# A nanobody against the twitching motility protein PilT

A phenylalanine on a short helix, flanked by a glutamate and a histidine, marks this site on the twitching motility protein PilT from Anaerofustis. Beside it lie a largely nonpolar helical face and a strand carrying an arginine and an isoleucine. All structures and binding effects described here are computed rather than measured, and they may be mistaken.

Target sequence: MVKIIGGAEGTGKTKRLIDLANNENKETKGLQVYIDSSLNHSREVMTQIRFINTSEFHIASSEMFFGFLCGLIAGNYDITKIYIDDILSIINAKHLETAIAFLDQLEAFTKEYECDITLTLGARDEDELNLLKKYEYQEA

Starting nanobody: EVQLVESGGGLVQPGRSLTLSCAASGFTVRNNLMGWYRQAPGKQRELVAAILRERIYYADSVKGRFTISRDNAKNSIYLQMNSLRPEDTALYYCAALVFSPIESYWGQGTQVTVSS

The predicted pose of the binder on its target:
């Protein structure tokens, strides 16, 4: 299952993701990974959660990022939860519509590998929020 | 011990070709994320091309001119650079993200200079 923490700028999406990751770690079996494009929040994430900074690898497309996720699971098959902050920045998407097919691909990934994904996504207006209604949406 | 050793850089004229090589040891290139990056003086390092299993990525600036490939038997990756331009001048790095355990590695770089 892919869960989306969406909303306008300044609604605390990153803090909600971090709080969720830290709280779920206490009750979750398996390994958890937190993926971000910077190290700014690395100290806020519990040490048991593997923090990955994608900017070290300049991952900048959905195709590369999906391959990265597949490699991560193949190398570490006990991963059960993945948290992703600011997915549009990670995949260098200019338009939400371009990202929609990727979100569908992530949903299929979670079912195939039995690995849940929670991610943050900035929506600029009501039309963008409506495009995302098929996912479990949490507004800050 | 993980090592990445680049080779094949040099001085070439615009419009010509070069092939870069990267030999890896300590992990298998097939199962890990491999990439070519470049850094021109005064600029940020940028991804040029990457490969993981059957998935390949190219930066827009090199699409159609550069080709990344992998030789699993030699545990190596290559970058074929065709139709070289002066703006391709940079220090080119081989890099790996190894997934088990999760860790990144970088080579020392090989210089490519495209000039008349």
């Amino acid at each position: 299952m892919v869960k989306i923490i969406g909303g306008a700028e300044g609604t605390g999406k990153t803090k909600r993701l971090i709080d969720l990751a830290n709280n779920e770690n206490k009750e979750t079996k398996g390994l958890q990974v937190y993926i971000d494009s910077s190290l700014n929040h690395s100290r806020e994430v519990m040490t048991q959660i593997r923090f990955i900074n994608t900017s070290e690898f300049h991952i900048a497309s959905s195709e590369m990022f999906f391959g990265f996720l597949c490699g991560l699971i193949a190398g570490n098959y006990d991963i059960t939860k993945i948290y992703i902050d600011d997915i549009l920045s990670i995949i260098n998407a200019k338009h939400l519509e371009t990202a929609i097919a990727f979100l569908d691909q992530l949903e299929a990934f979670t079912k195939e590998y039995e690995c849940d994904i929670t991610l943050t996504l900035g929506a600029r207006d009501e039309d963008e929020l409506n495009l995302l209604k098929k996912y479990e949406y949490q507004e800050a | 011990e993980v090592q990445l050793v680049e080779s094949g850089g040099g001085l070439v004229q615009p419009g010509r070709s070069l092939t870069l090589s990267c030999a890896a040891s300590g992990f298998t290139v097939r199962n890990n994320l491999m990439g070519w990056y470049r850094q021109a003086p005064g600029k940020q390092r940028e991804l040029v091309a990457a490969i993981l299993r059957e998935r390949i990525y190219y930066a827009d600036s090199v699409k159609g001119r550069f080709t990344i490939s992998r030789d699993n038997a030699k545990n190596s990756i290559y970058l074929q650079m065709n139709s070289l331009r002066p703006e391709d001048t940079a220090l080119y790095y081989c890099a790996a993200l190894v997934f088990s355990p999760i860790e990144s590695y970088w080579g020392q770089g090989t210089q490519v200079t495209v000039s008349s």

Numbering runs sequentially along each chain, without an antibody scheme. Each mutant is made from and compared with the template, the best design so far.

## CDR3 and the nonpolar face

Swapping the binder's Ile102 to Trp is predicted to be deleterious. The isoleucine rests against target Arg50, Ile52 and Leu72, and its backbone hydrogen-bonds to Arg50. The mutant cannot be placed reliably, perhaps because the indole is too bulky here.

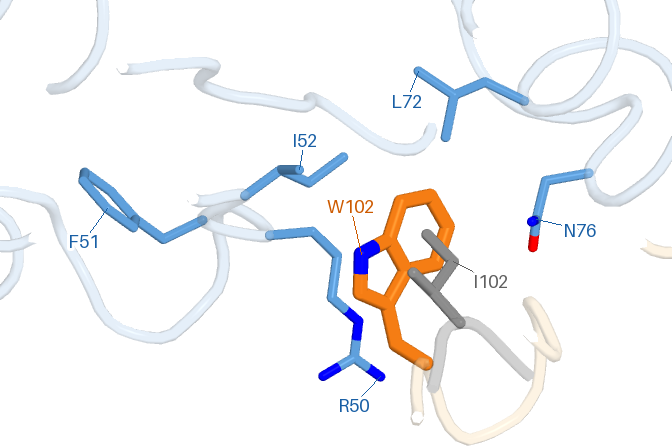
Ile102 to Trp beside target Arg50, Ile52 and Leu72, with the old side chain gray, the new one orange and target residues blue. In every panel, a dashed line is a polar contact in that particular model; the text follows the consensus of the predictions, so the two can differ.

With Phe99 to Gly, predicted binding is reduced. The binder's ring lies against target Phe68, Gly71 and Leu72, while its backbone hydrogen-bonds to Asn76. A helical glycine leaves room for a partner's ring, and emptying that space may explain why no dependable pose emerges.

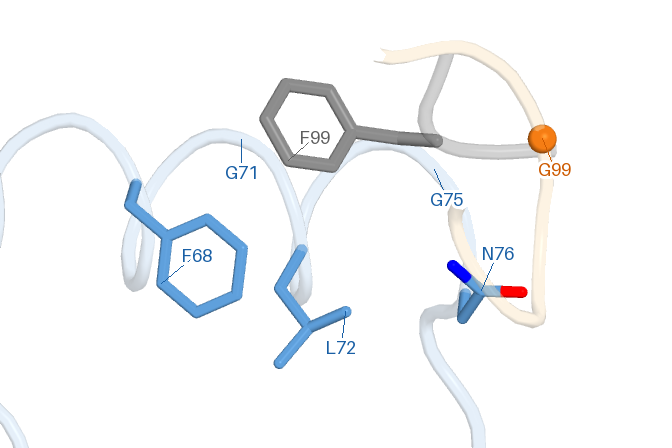
Phe99 to Gly, laid onto the template's pose, near target Phe68, Gly71 and Leu72.

Pairing Phe99 to Gly with Ile102 to Leu is predicted to be harmful. The binding geometry is again uncertain. Since the glycine is unfavorable alone, this says little about leucine.

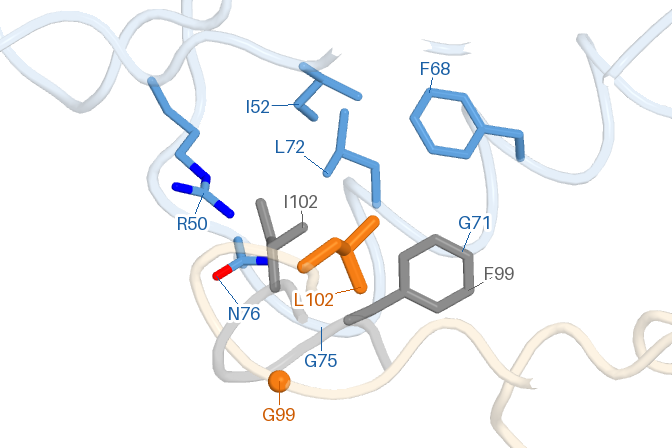
Phe99 to Gly and Ile102 to Leu on the template's pose, with target Arg50, Ile52, Phe68 and Leu72.

Phe99 to Ala is predicted to destabilize the complex. No clear pose results, and a methyl group is presumably too small to span the surface that the ring covers. The starting design remains the template.

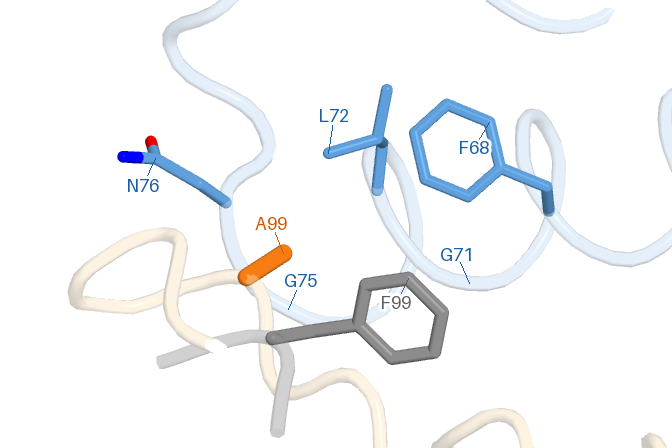
Phe99 to Ala beside target Phe68, Gly71 and Leu72.

Leu97 to Phe is predicted to be beneficial, and this mutant becomes the template. Leucine touches target Phe57 and Phe68, while phenylalanine keeps both and reaches Ile52. The larger ring probably fills this aromatic cluster more fully. Nearby, binder Glu103 gains a salt bridge to target Arg50.

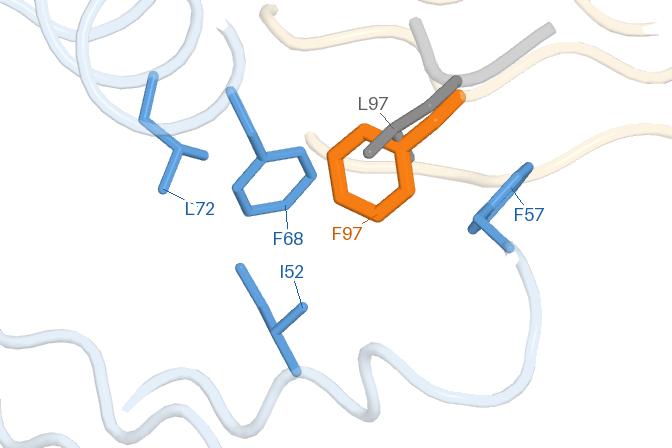
Leu97 to Phe among target Ile52, Phe57, Phe68 and Leu72.

Ile102 to Leu together with Ser104 to Tyr is predicted to stabilize the complex greatly, and both swaps are kept. Serine hydrogen-bonds to target Glu56 and touches Phe57, whereas tyrosine lies against both and hydrogen-bonds to the Asn53 backbone. Leu102 stays on target Arg50 and Ile52 but gives up the backbone bond and contact with Leu72 and Asn76.

Elsewhere, target Glu56 gains a hydrogen bond from binder Tyr37 and a salt bridge from binder Arg45, while binder Ser100 leaves target Gly75. The tyrosine's reach is a plausible source of the gain, but the two swaps are not separated.

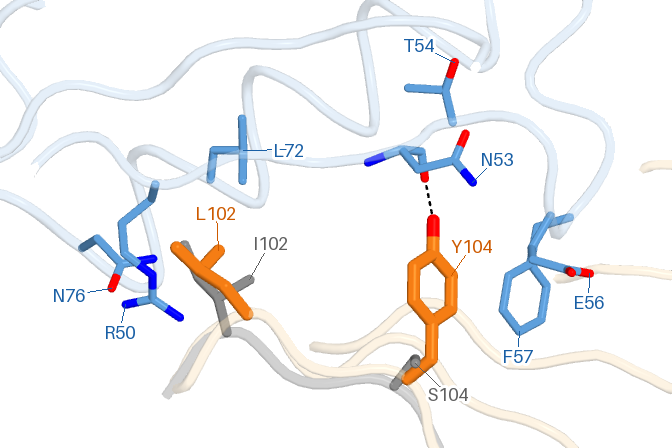
Ile102 to Leu and Ser104 to Tyr with target Arg50, Asn53, Glu56 and Phe57.

## CDR1 and CDR2

Gly35 to Asn is predicted to be strongly deleterious. The binder's glycine only grazes target Phe57. Asparagine makes no lasting target contact, and the nanobody binds in a different orientation, which suggests that the original arrangement has no room for this polar side chain.

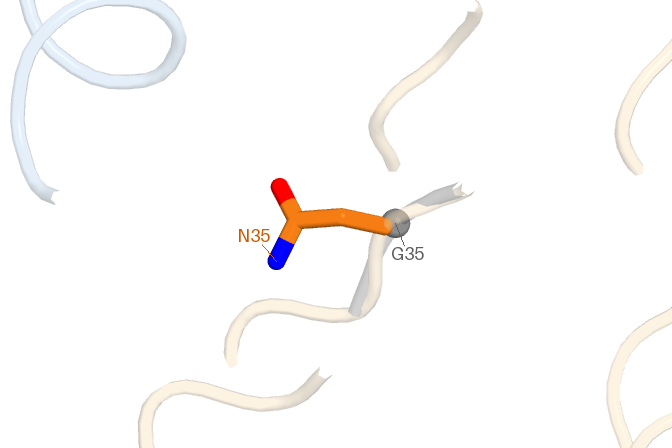
Gly35 to Asn, with the template laid onto the new pose and no target residue close enough to draw.

Predicted binding is improved by Tyr57 to Glu, which joins the template. The binder's tyrosine leans on target His58, while glutamate instead touches Ala60 and Met64 and hydrogen-bonds to Ser61. A carboxylate is a good acceptor for a loop serine, and the exchange appears to outweigh the loss of both framework bonds to target Glu56.

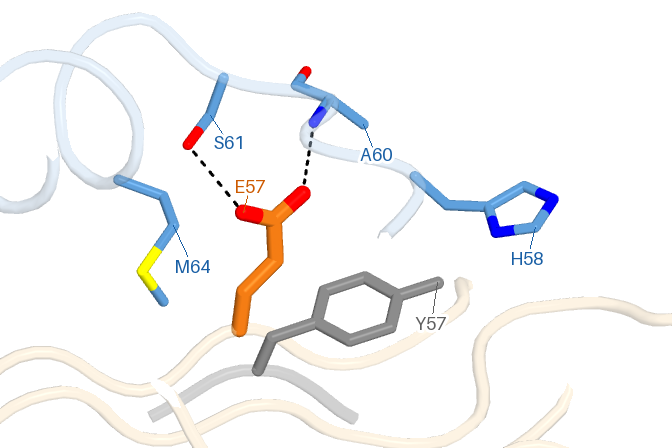
Binder Tyr57 to Glu near target His58, Ala60, Ser61 and Met64.

## Across the center and rim

The combination of Ser100 to Tyr, Leu102 to Asp and Tyr104 to Thr is predicted to be very harmful. In the template, Ser100 just brushes target Gly75, Leu102 meets Arg50 and Asn76, and Tyr104 covers Glu56 and Phe57. The mutant has no trustworthy pose. Aspartate might pair with the arginine, but it would also put a charge beside nonpolar surface, and any of the swaps could contribute.

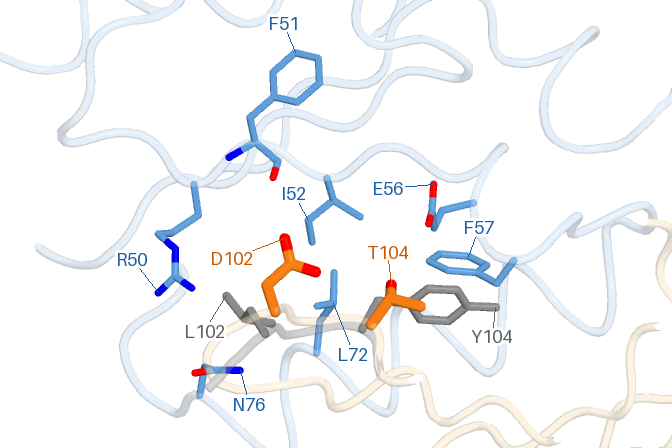
Leu102 to Asp and Tyr104 to Thr on the template's pose, with target Arg50, Ile52, Glu56 and Phe57.

With Phe99 to Val and Leu102 to Ser, predicted binding is sharply reduced. The nanobody shifts to another patch, where Val99 meets target Asn130 and Lys133 and Ser102 meets Lys134. Shrinking both side chains probably removes too much of the packing that holds CDR3 at its original site.

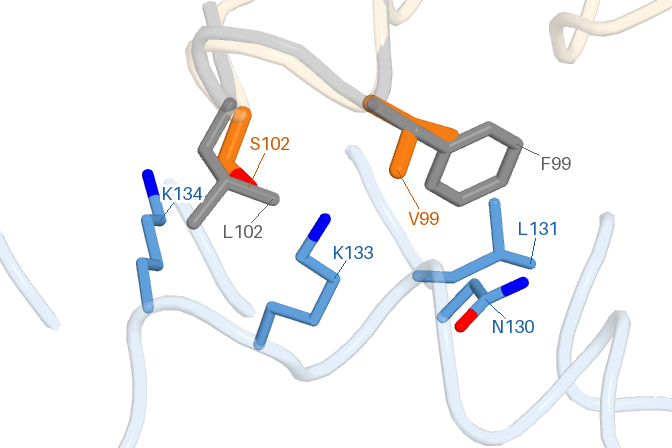
Phe99 to Val and Leu102 to Ser, with the template laid onto the new pose, near target Asn130, Lys133 and Lys134.

Glu57 to Asp plus Phe99 to Gly is predicted to destabilize the complex severely. The mutant's position is unresolved. The shorter acid may fall short of target Ser61, although the missing ring, already costly alone, could account for the result.

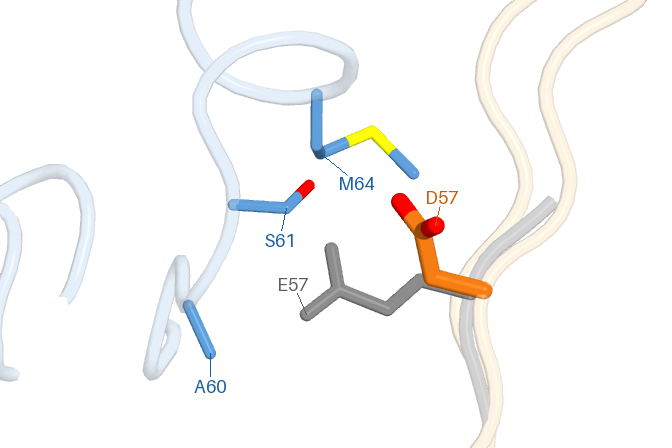
Binder Glu57 to Asp on the template's pose, beside target Ala60, Ser61 and Met64.

Swapping Phe97 to Tyr and Phe99 to Val is predicted to be highly deleterious. No convincing complex is modelled. Tyrosine would bring a hydroxyl toward target Phe57 and Phe68, and valine would cover less of the helix, but their effects cannot be told apart.

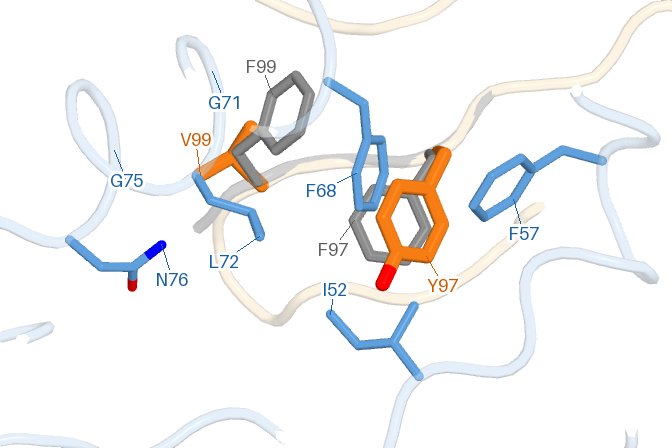
Phe97 to Tyr and Phe99 to Val on the template's pose, with target Phe57, Phe68, Gly71 and Leu72.

A mutant carrying Arg55 to Thr, Glu57 to Ser and Phe97 to Met has reduced predicted binding. Thr55 keeps target Glu63 and Met64 but loses arginine's contact with Gly67 and its bond to the Glu63 backbone. Ser57 bonds to the target's His58 backbone in place of Ser61, and Met97 still touches Phe57 and Phe68. The cost may lie in the shorter CDR2 side chains, or in trading a rigid ring for a flexible chain.

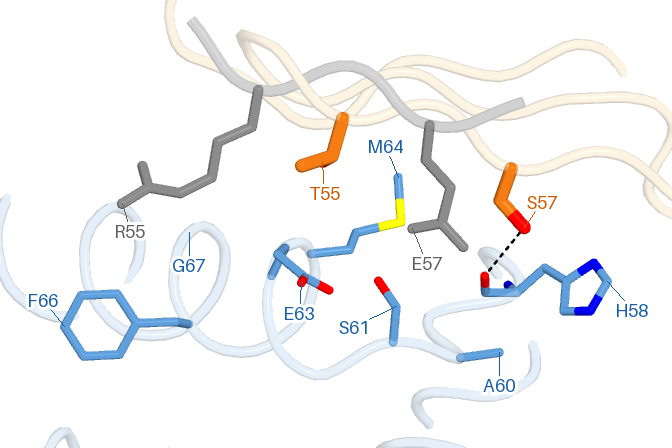
Arg55 to Thr and Glu57 to Ser near target His58, Ser61, Glu63 and Met64.

Leu33 to Val, in CDR1, is predicted to be very harmful. Leucine touches target Phe57, and valine touches both Phe57 and Phe68. Binder Arg55 loses target Gly67 while binder Tyr37 and Leu52 gain interactions, so the contacts do not explain such a large drop.

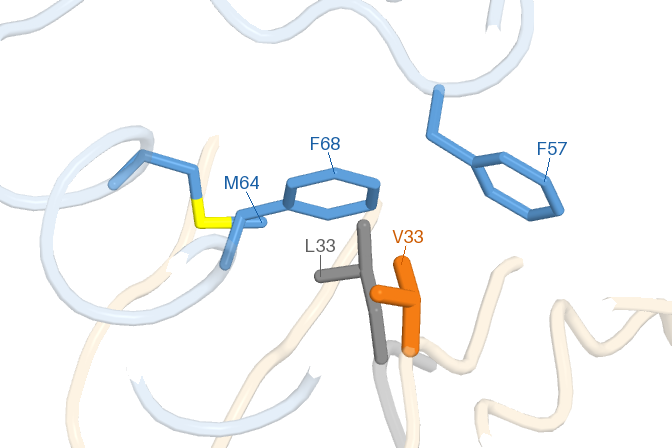
Binder Leu33 to Val beside target Phe57, Met64 and Phe68.

For Phe99 to Leu, predicted binding is greatly reduced, so the template stands. The well-defined seat on target Phe68, Gly71 and Leu72 gives way to an uncertain pose. Leucine is also hydrophobic, so the ring's size and flatness probably matter.

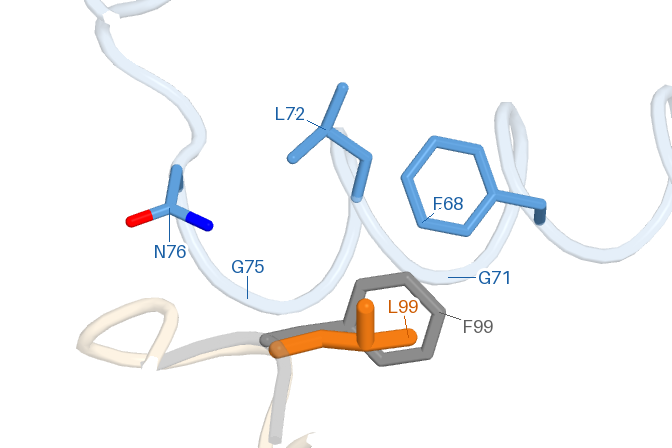
Phe99 to Leu near target Phe68, Gly71 and Leu72.

## The strand around target Arg50

Together, Arg55 to Leu, Pro101 to Leu and Leu102 to Ile are predicted to be helpful, and all pass into the template. Leu55 stays against target Glu63 and Met64 without arginine's hydrogen bond or its contact with Gly67. Leu101 keeps proline's backbone bond to target Arg50. Ile102 retains Arg50 and Asn76 and adds Ile52 and its own backbone bond to Arg50, while binder Phe97 reaches target Leu72. CDR3 seems to sit more snugly, though no single swap can take the credit.

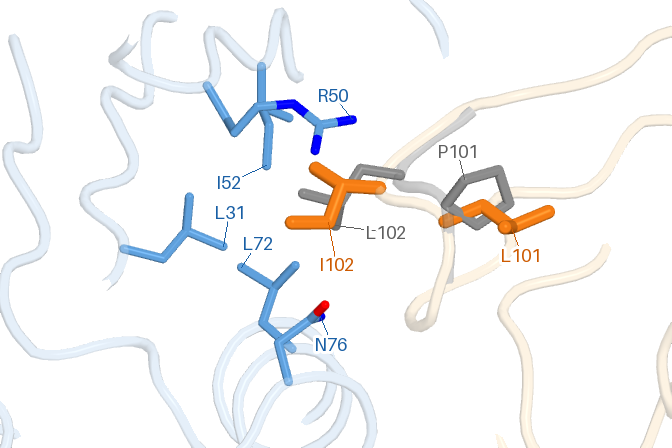
Pro101 to Leu and Leu102 to Ile with target Leu31, Arg50, Ile52 and Asn76.

In this template, Ile102 to Trp is predicted to be deleterious and is not kept. Tryptophan retains isoleucine's neighbors and adds target Val33, Leu72 and Ile79. However, binder residues 101 and 102 both lose their backbone bonds to Arg50, and Phe97 loses target Ile52 and Leu72. The indole appears to gain its own contacts by displacing the surrounding loop.

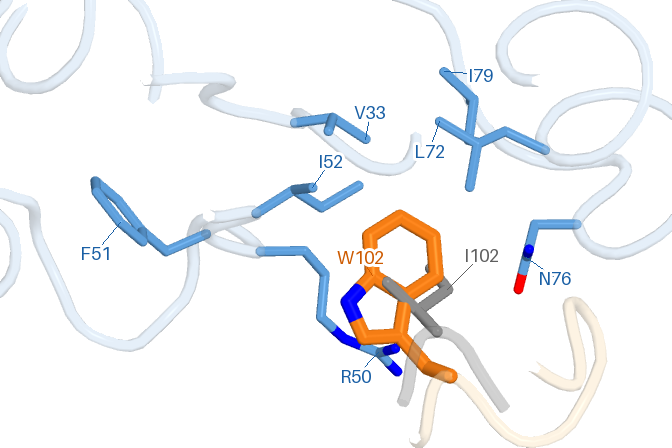
Ile102 to Trp among target Val33, Arg50, Ile52, Leu72 and Ile79.

## The whole interface

The best design differs from the start by Arg55 to Leu, Tyr57 to Glu, Leu97 to Phe, Pro101 to Leu and Ser104 to Tyr. Its predicted binding is greatly improved, and its interface is modelled with confidence.

Final nanobody: EVQLVESGGGLVQPGRSLTLSCAASGFTVRNNLMGWYRQAPGKQRELVAAILRELIEYADSVKGRFTISRDNAKNSIYLQMNSLRPEDTALYYCAAFVFSLIEYYWGQGTQVTVSS

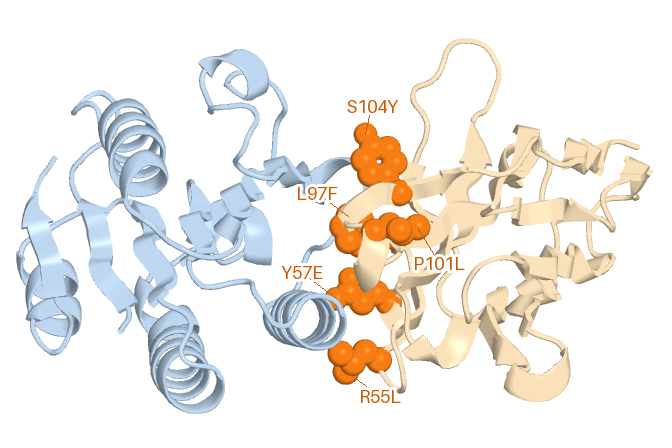
The final complex, with the target pale blue, the binder pale orange and side chains that differ from the start as orange spheres.

The predictions favor an aromatic CDR3, with Phe99 over target Gly71 and Phe97 among target Ile52, Phe57, Phe68 and Leu72. They favor keeping Leu33 and Gly35 in CDR1, and a glutamate at binder position 57 to reach target Ser61. Tyr104 against target Glu56 and Phe57 is supported only in combination, as are Leu55 and Leu101. Position 102 appears to suit a medium aliphatic side chain that lets the loop lie close to target Arg50. The swaps predicted to be worth avoiding are smaller or aliphatic residues at 99, tryptophan at 102, valine at 33 and asparagine at 35.